Mutational analysis of a minibinder against a DUF6898 domain-containing protein

The target is a DUF6898 domain-containing protein, modelled with this sequence: MADGEVYFEFVQVGQQMRVAAIDAATGIEVIVIMPAAATKHQMQQMGLAKLRKKLGAPAVAPEAPRRLF

The starting minibinder has this sequence: GKKKKVRYRLYLDIDPDGTPFLTADEIDKKTGKIRREISLMYKGSAEEVIKDYKKNRKKYFKRMKREFKRMEEMKKKKKKKLQ

This is the structural model for those sequences.
Amino acid sequence: MADGEVYFEFVQVGQQMRVAAIDAATGIEVIVIMPAAATKHQMQQMGLAKLRKKLGAPAVAPEAPRRLF
Amino acid sequence: GKKKKVRYRLYLDIDPDGTPFLTADEIDKKTGKIRREISLMYKGSAEEVIKDYKKNRKKYFKRMKREFKRMEEMKKKKKKKLQ
């Protein structure tokens, strides 16, 4: 998909899987960390859904987030 | 502290299925756009996760900072491999 190319990366760390979904056009990246028991399809769907949500989200205008600090 | 180009937003994100994720967004300070997000799928009911998150916010903040640091290190290694 030229307009919505999404790349997936899977890295297992212990009992968890780090699943990255990366939008090729914007470089926006979402990492989902979940139990390694999840199926690859579930991981991809979760990563894609979270990525698409962020791609469509408006800019974070308020300074509402407390610093992760 | 050090001046940063990004800021982080920590929150609990619950899917329509009830699956809880502890989520941290990396946000560009100048544009307000989310650059990266790390979501940690949590074991347990949404109720249990909410209670745990409220009680242990500092612990989760440290965990998410560590995950972002690991992400940066992994990207540097992969970039070298691809080049």
């Amino acid at each position: 998909m030229a307009d919505g190319e999404v790349y997936f990366e899977f890295v297992q760390v212990g009992q968890q899987m780090r699943v990255a979904a990366i939008d090729a056009a914007t470089g926006i990246e979402v990492i989902v960390i979940m139990p390694a028991a999840a199926t690859k399809h579930q991981m991809q769907q979760m990563g894609l859904a979270k990525l698409r949500k962020k791609l469509g989200a408006p800019a974070v205008a308020p300074e509402a987030p407390r610093r992760l600090f | 502290g050090k001046k940063k180009k990004v800021r982080y937003r920590l929150y609990l994100d619950i899917d329509p299925d009830g699956t809880p994720f502890l989520t941290a967004d990396e946000i560009d300070k100048k544009t307000g756009k989310i650059r990266r997000e790390i979501s940690l799928m949590y074991k347990g009911s949404a109720e249990e996760v909410i209670k745990d998150y409220k009680k242990n916010r500092k612990k989760y903040f440290k965990r998410m900072k560590r995950e972002f640091k690991r992400m940066e290190e992994m990207k540097k290694k992969k970039k070298k491999k691809l080049q």

Nothing here is measured experimentally; all structures and effects on binding are a model's predictions.

Trial 1. The binder mutations R7N and A24Y are expected to hurt binding relative to the parent, the best design so far, which here is the starting sequence. Neither R7 in strand 1 nor A24 in strand 2 touches the target consistently, and the model cannot place the variant reliably. The contacts do not explain the loss.

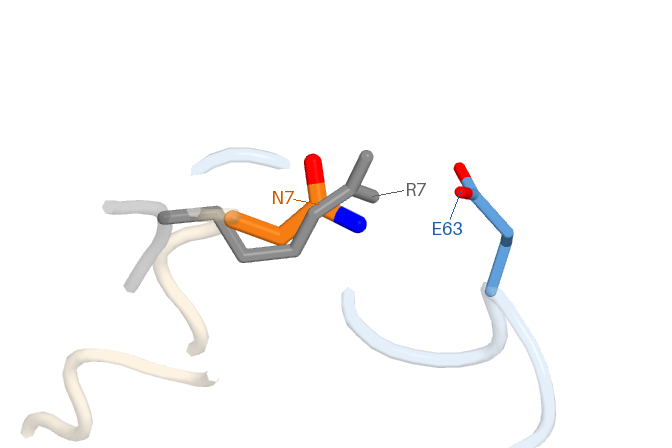
R7N near target E63, with the variant laid onto the parent's pose, the old side chain in gray, the new in orange and target residues in blue. The close-ups each come from a single predicted structure, whose polar contacts are dashed; the discussion ignores those that don't recur across predictions.

Trial 2. With I38V and S39I in strand 3, the binder is predicted to bind worse. In the parent, I38 rests against target I31 and I33, while S39 forms backbone hydrogen bonds with both and touches target K50. The variant's position is uncertain. Shortening one side chain and branching its neighbour may disturb this strand pairing.

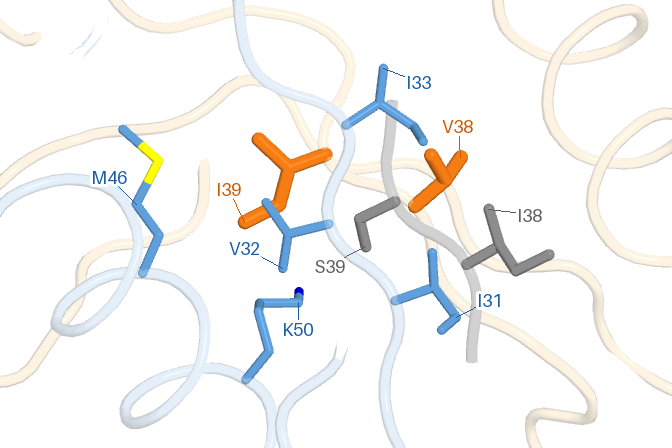
S39I and I38V with target I31, V32, I33, M46 and K50.

Trial 3. D13E in strand 1 and L40K in strand 3 leave predicted binding about the same, and the parent is kept. Binder D13 forms salt bridges with target K50 and K53, and L40 lies against target I33. The variant docks differently, with E13 reaching target K40 and the new lysine meeting target E5 and Y7. The result therefore says little about either mutation at the original site.

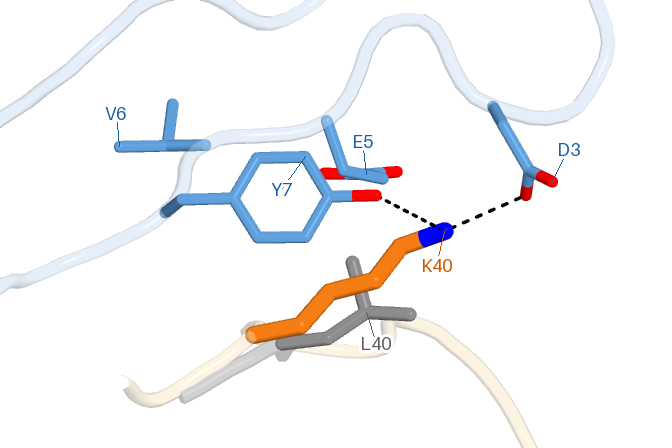
L40K with target D3, E5, V6 and Y7, the parent laid onto the new pose.

Trial 4. K33A in a loop and R35E in strand 3 bring a predicted loss. Binder K33 only grazes target A59, as R35 does target G27, I28 and E29, and the variant has no dependable placement. A glutamate near target E29 might be repelled, but such faint contacts are weak evidence.

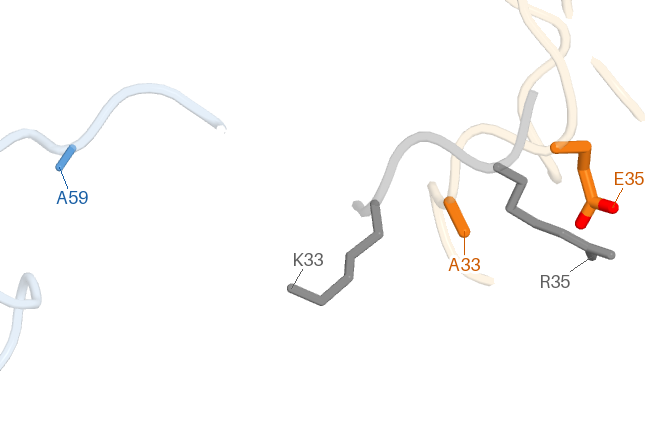
R35E and K33A with target A59.

Trial 5. D13E in strand 1 and S39L in strand 3 give a predicted gain, and both pass into the new parent. Binder L39 keeps the serine's backbone bonds to target I31 and I33 and its contact with K50, and also reaches V32. E13 retains the salt bridge to target K53 but not to K50. As the binder shifts, its K43 meets target P35 and its R70 meets target R18, while F21 leaves target V32 and D25 loses its bridge to target K54. Leucine plausibly covers the hydrophobic V32 better than serine can, although neither mutation is tested alone.

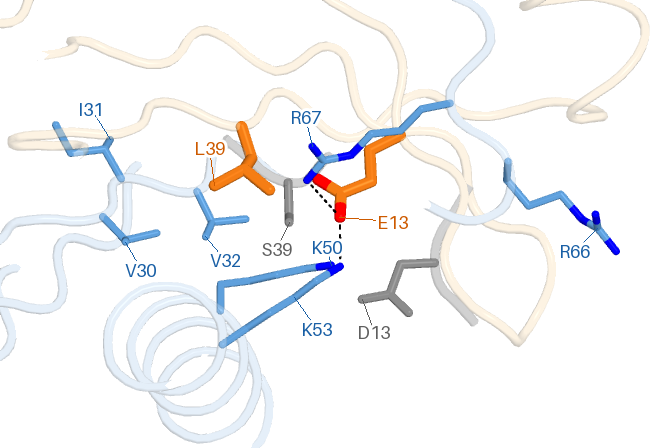
S39L and D13E with target V30, I31, V32, K50, K53, R66 and R67.

Trial 6. For R35N and L39W, both in strand 3, the predicted effect is strongly negative. The parent's R35 pairs through its backbone with target E29, and L39 fits against target V32 and K50. The model finds no convincing arrangement for the variant. Tryptophan may be too large for the space leucine occupies, though R35N could also contribute.

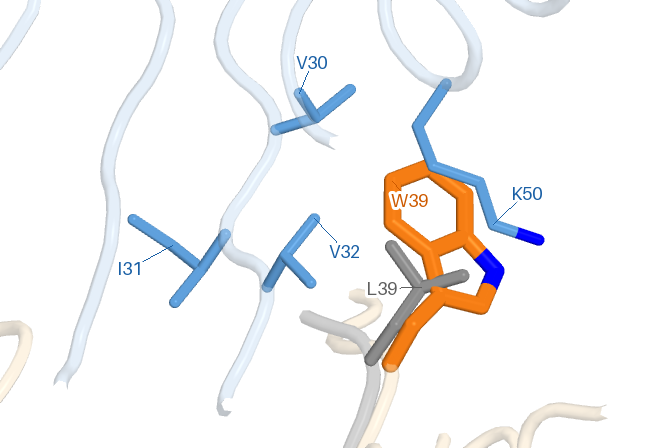
L39W with target V30, I31, V32 and K50.

Trial 7. I38V in strand 3 and K54E in helix 1 make the design far less likely to bind, by the model. Binder I38 contacts target I31 and I33, and binder K54 leans on target F69; the new contacts cannot be assigned. I38V has now accompanied two losses, which hints that the longer side chain is preferred, but each time another mutation is present.

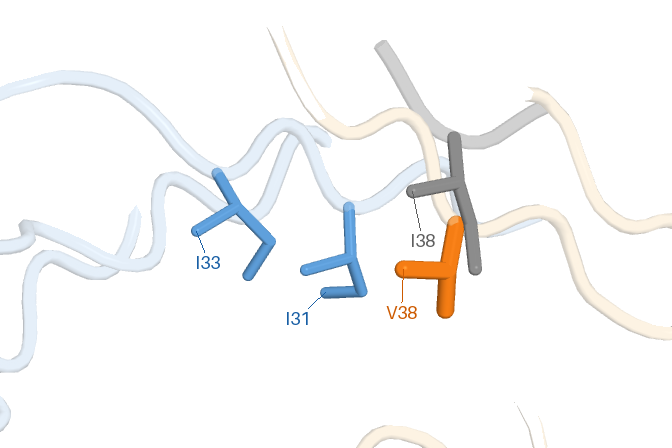
I38V with target I31 and I33.

Trial 8. The reversion E13D in strand 1, together with R36N in strand 3, is expected to hurt greatly. In the parent, E13 bridges to target K53 and R36 lies along target E29. The variant cannot be positioned with confidence. Both side chains become shorter, but aspartate reaches target K53 in the starting design, so removing the arginine beside an acidic target residue may matter as well.

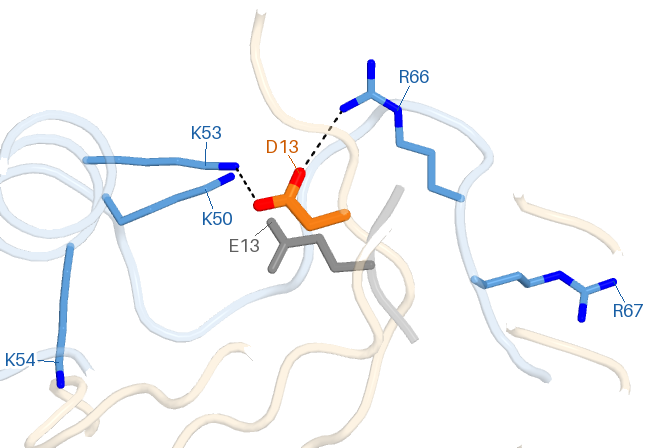
E13D with target K50, K53, K54, R66 and R67.

Trial 9. L10K and Y11F in strand 1 produce a large predicted gain, and this variant becomes the parent. Binder position 10 has no lasting target contact before or after. Y11 hydrogen-bonds to target K54 and touches R67, whereas F11, lacking the hydroxyl, settles against target L68. The binder shifts, and its L12 gains both backbone pairing and a packing contact with target F69. The gain comes even though binder R9 approaches the like-charged target K54, and I38, R63 and E67 lose interactions with target I31, Q16 and R18, respectively. A closer fit to the target's hydrophobic C-terminal end is a likely reason, but the credit cannot be divided between the mutations.

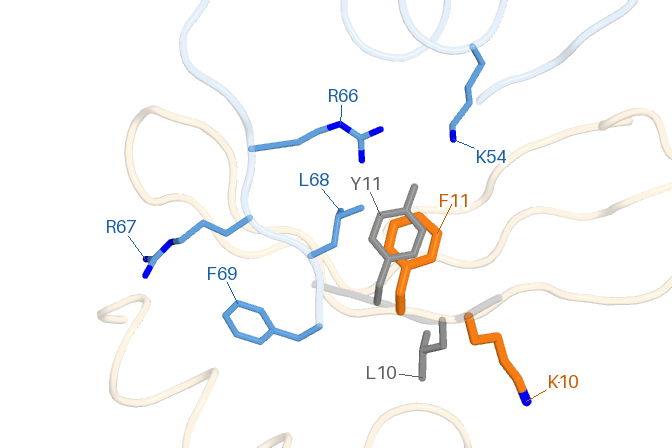
Y11F and L10K with target K54, R66, R67, L68 and F69.

Trial 10. With Y53L and K75R in helix 1, the binder is predicted to bind much worse. Y53 lies against target F69 and hydrogen-bonds to its backbone, while leucine makes no regular contact. Binder K75 bridges to target E9 and touches V11. In a different docking arrangement, R75 bridges to both E9 and E29, leaves V11 and stays near the positive target R18. The extra salt bridge apparently cannot offset the contacts lost.

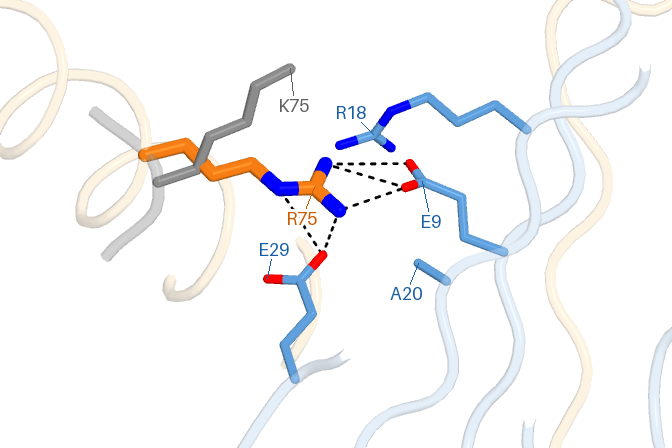
K75R with target E9, R18, A20 and E29, the parent laid onto the new pose.

Trial 11. D25Y in strand 2 and K75Q in helix 1 lead to a large predicted loss. In this parent D25 again forms a salt bridge with target K54, and tyrosine offers no stable contact in its place. Q75 still touches target V11 and now rests on R18, but holds E9 by a hydrogen bond instead of a salt bridge. Elsewhere, binder I38 regains target I31, R9 moves away from target K54, and R35 loses its backbone bond to target E29. The missing charge pairs probably outweigh the relief from repulsion.

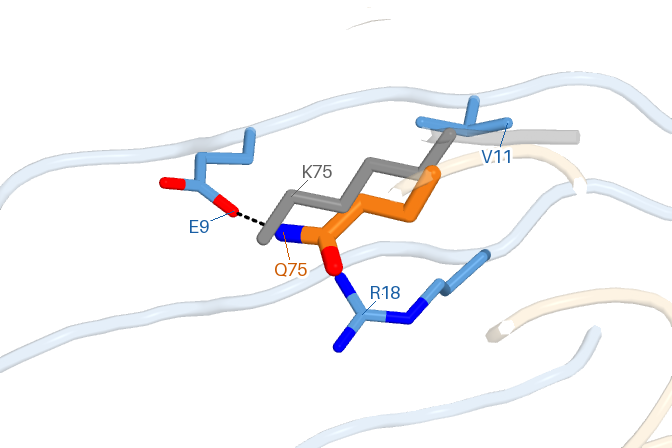
K75Q with target E9, V11 and R18.

Trial 12. R36P and L40F in strand 3 are expected to hurt severely. The parent's R36 touches target E29, close to the like-charged R18, and L40 contacts target I33. No trustworthy complex emerges for the variant. Proline suits strands poorly and may distort the backbone pairing on either side of it, while phenylalanine may crowd target I33.

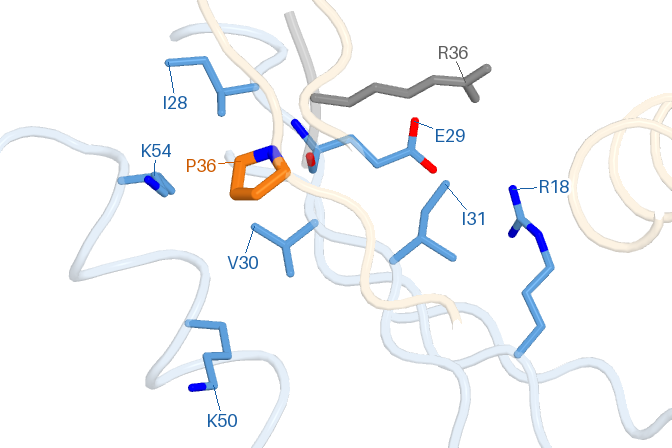
R36P with target R18, I28, E29, V30 and I31, the variant laid onto the parent's pose.

Trial 13. The predicted effect of M71I and M74L in helix 1 is strongly negative. Binder M71 spreads across target V13, Q16, M17, R18 and I33, whereas I71 no longer reaches Q16 or M17. Position 74 touches target V13 with either side chain. The contacts suggest that a long, flexible methionine follows this surface better than a branched isoleucine, although M74L may share responsibility.

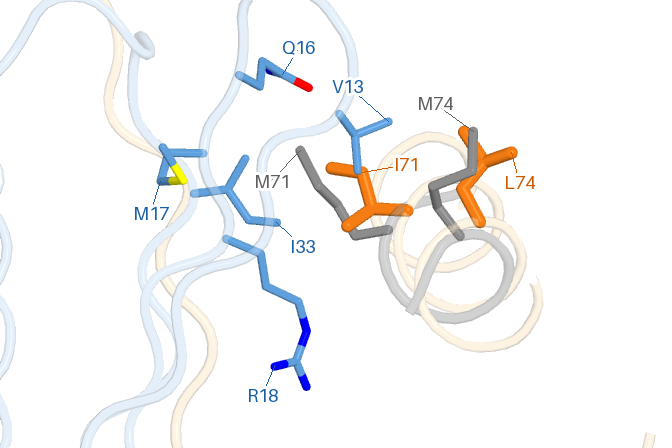
M71I and M74L with target V13, Q16, M17, R18 and I33.

Trial 14. E13Y in strand 1 and L40W in strand 3 leave the design much less likely to bind, by the model. The parent's E13 bridges to target K53 and R66 and touches L68, while L40 sits on target I33. Where the variant would lie is unclear. Tyrosine cannot replace those salt bridges, and tryptophan, like phenylalanine before it, may be too bulky at position 40.

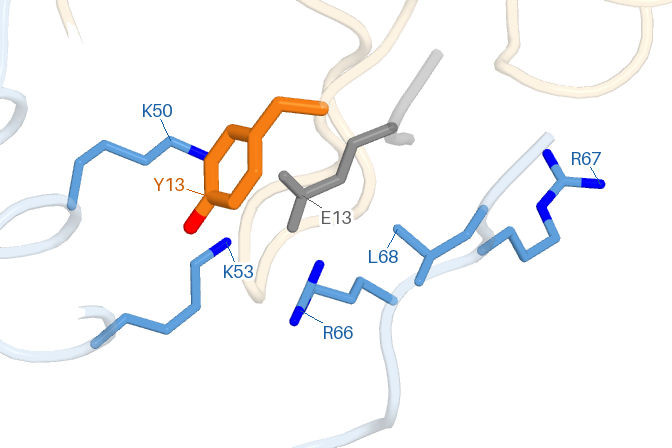
E13Y with target K50, K53, R66, R67 and L68, the variant laid onto the parent's pose.

Trial 15. E37W in strand 3 and I50W in helix 1 give a large predicted loss. Binder E37 pairs through its backbone with target E29 and I31 and forms a salt bridge with target K54, while I50 contacts target F69. The model settles on no clear placement. Lost charge and added bulk at either site are both plausible causes.

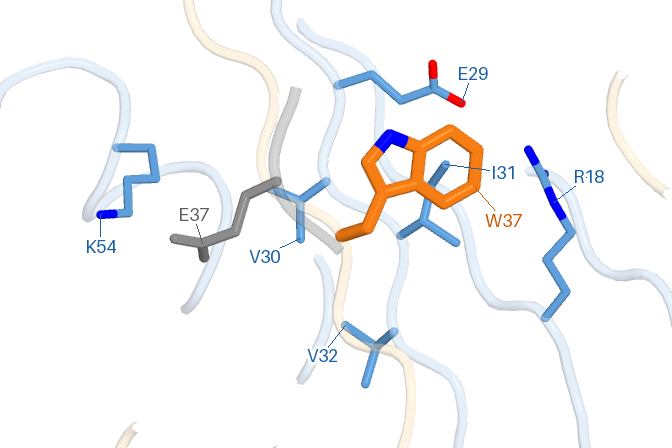
E37W with target E29, V30, I31 and K54, the variant laid onto the parent's pose.

Trial 16. With E13S in strand 1 and E37Y in strand 3, the binder is predicted to bind far worse. The parent's glutamates engage target K53 and R66 from position 13, and target K54 from position 37. The variant's contacts are unresolved, but neither replacement is charged. As in the two preceding trials, the outcome is consistent with this basic surface preferring acidic partners.

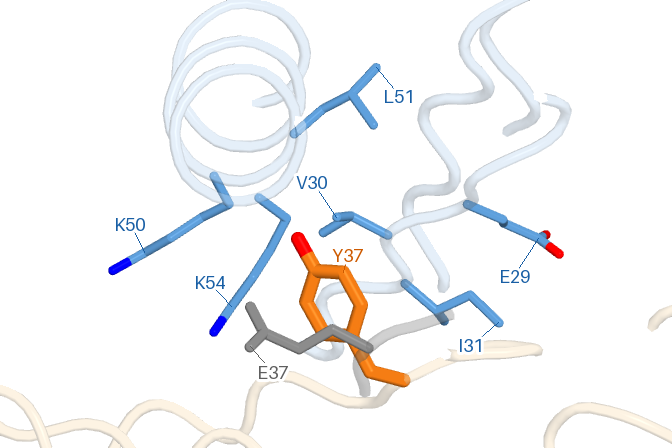
E37Y with target E29, V30, I31, K50, L51 and K54, the variant laid onto the parent's pose.

The best design overall comes from trial 9 and carries L10K, Y11F, D13E and S39L. It is predicted to bind far better than the starting design, and its interface is modelled with confidence.

Its sequence is: GKKKKVRYRKFLEIDPDGTPFLTADEIDKKTGKIRREILLMYKGSAEEVIKDYKKNRKKYFKRMKREFKRMEEMKKKKKKKLQ

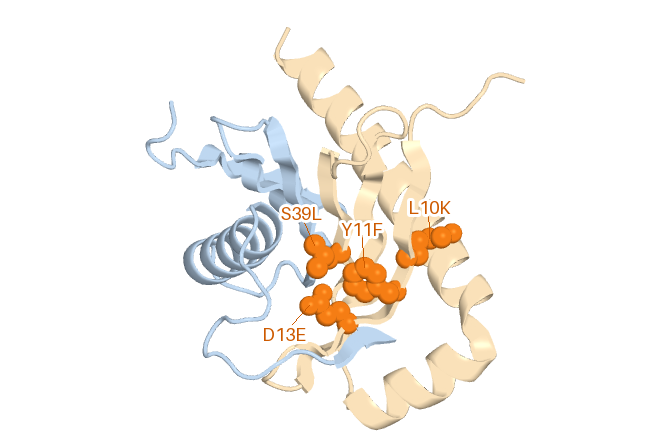
The whole final complex, with the target in pale blue, the binder in pale orange and side chains that differ from the start as orange spheres.

The predictions favor a binder that pairs with two target strands. Binder R35, E37, L39 and M41 hydrogen-bond along the backbone of target E29, I31 and I33, while binder L12 and I14 pair with target F69 and R67. Hydrophobic side chains accompany this pairing: leucines at binder positions 39 and 40 against target V32 and I33, phenylalanine at 11 against target L68, and I50 and Y53 around target F69. A flexible methionine at binder position 71 covers the surface around target V13 and Q16 to R18.

Around these contacts, the predictions favor complementary charge. Acidic residues at binder positions 13, 15, 25 and 37 face the basic patch of target K50, K53, K54 and R66, while binder E72 and K75 meet target R18 and E9. Because the mutations come in pairs, each single-position preference remains an inference. With that caution, the predictions argue against replacing the acids at 13, 25 or 37 with neutral residues, putting proline or large aromatic residues into strand 3, and shortening the reach of the side chains at 38, 53 or 71.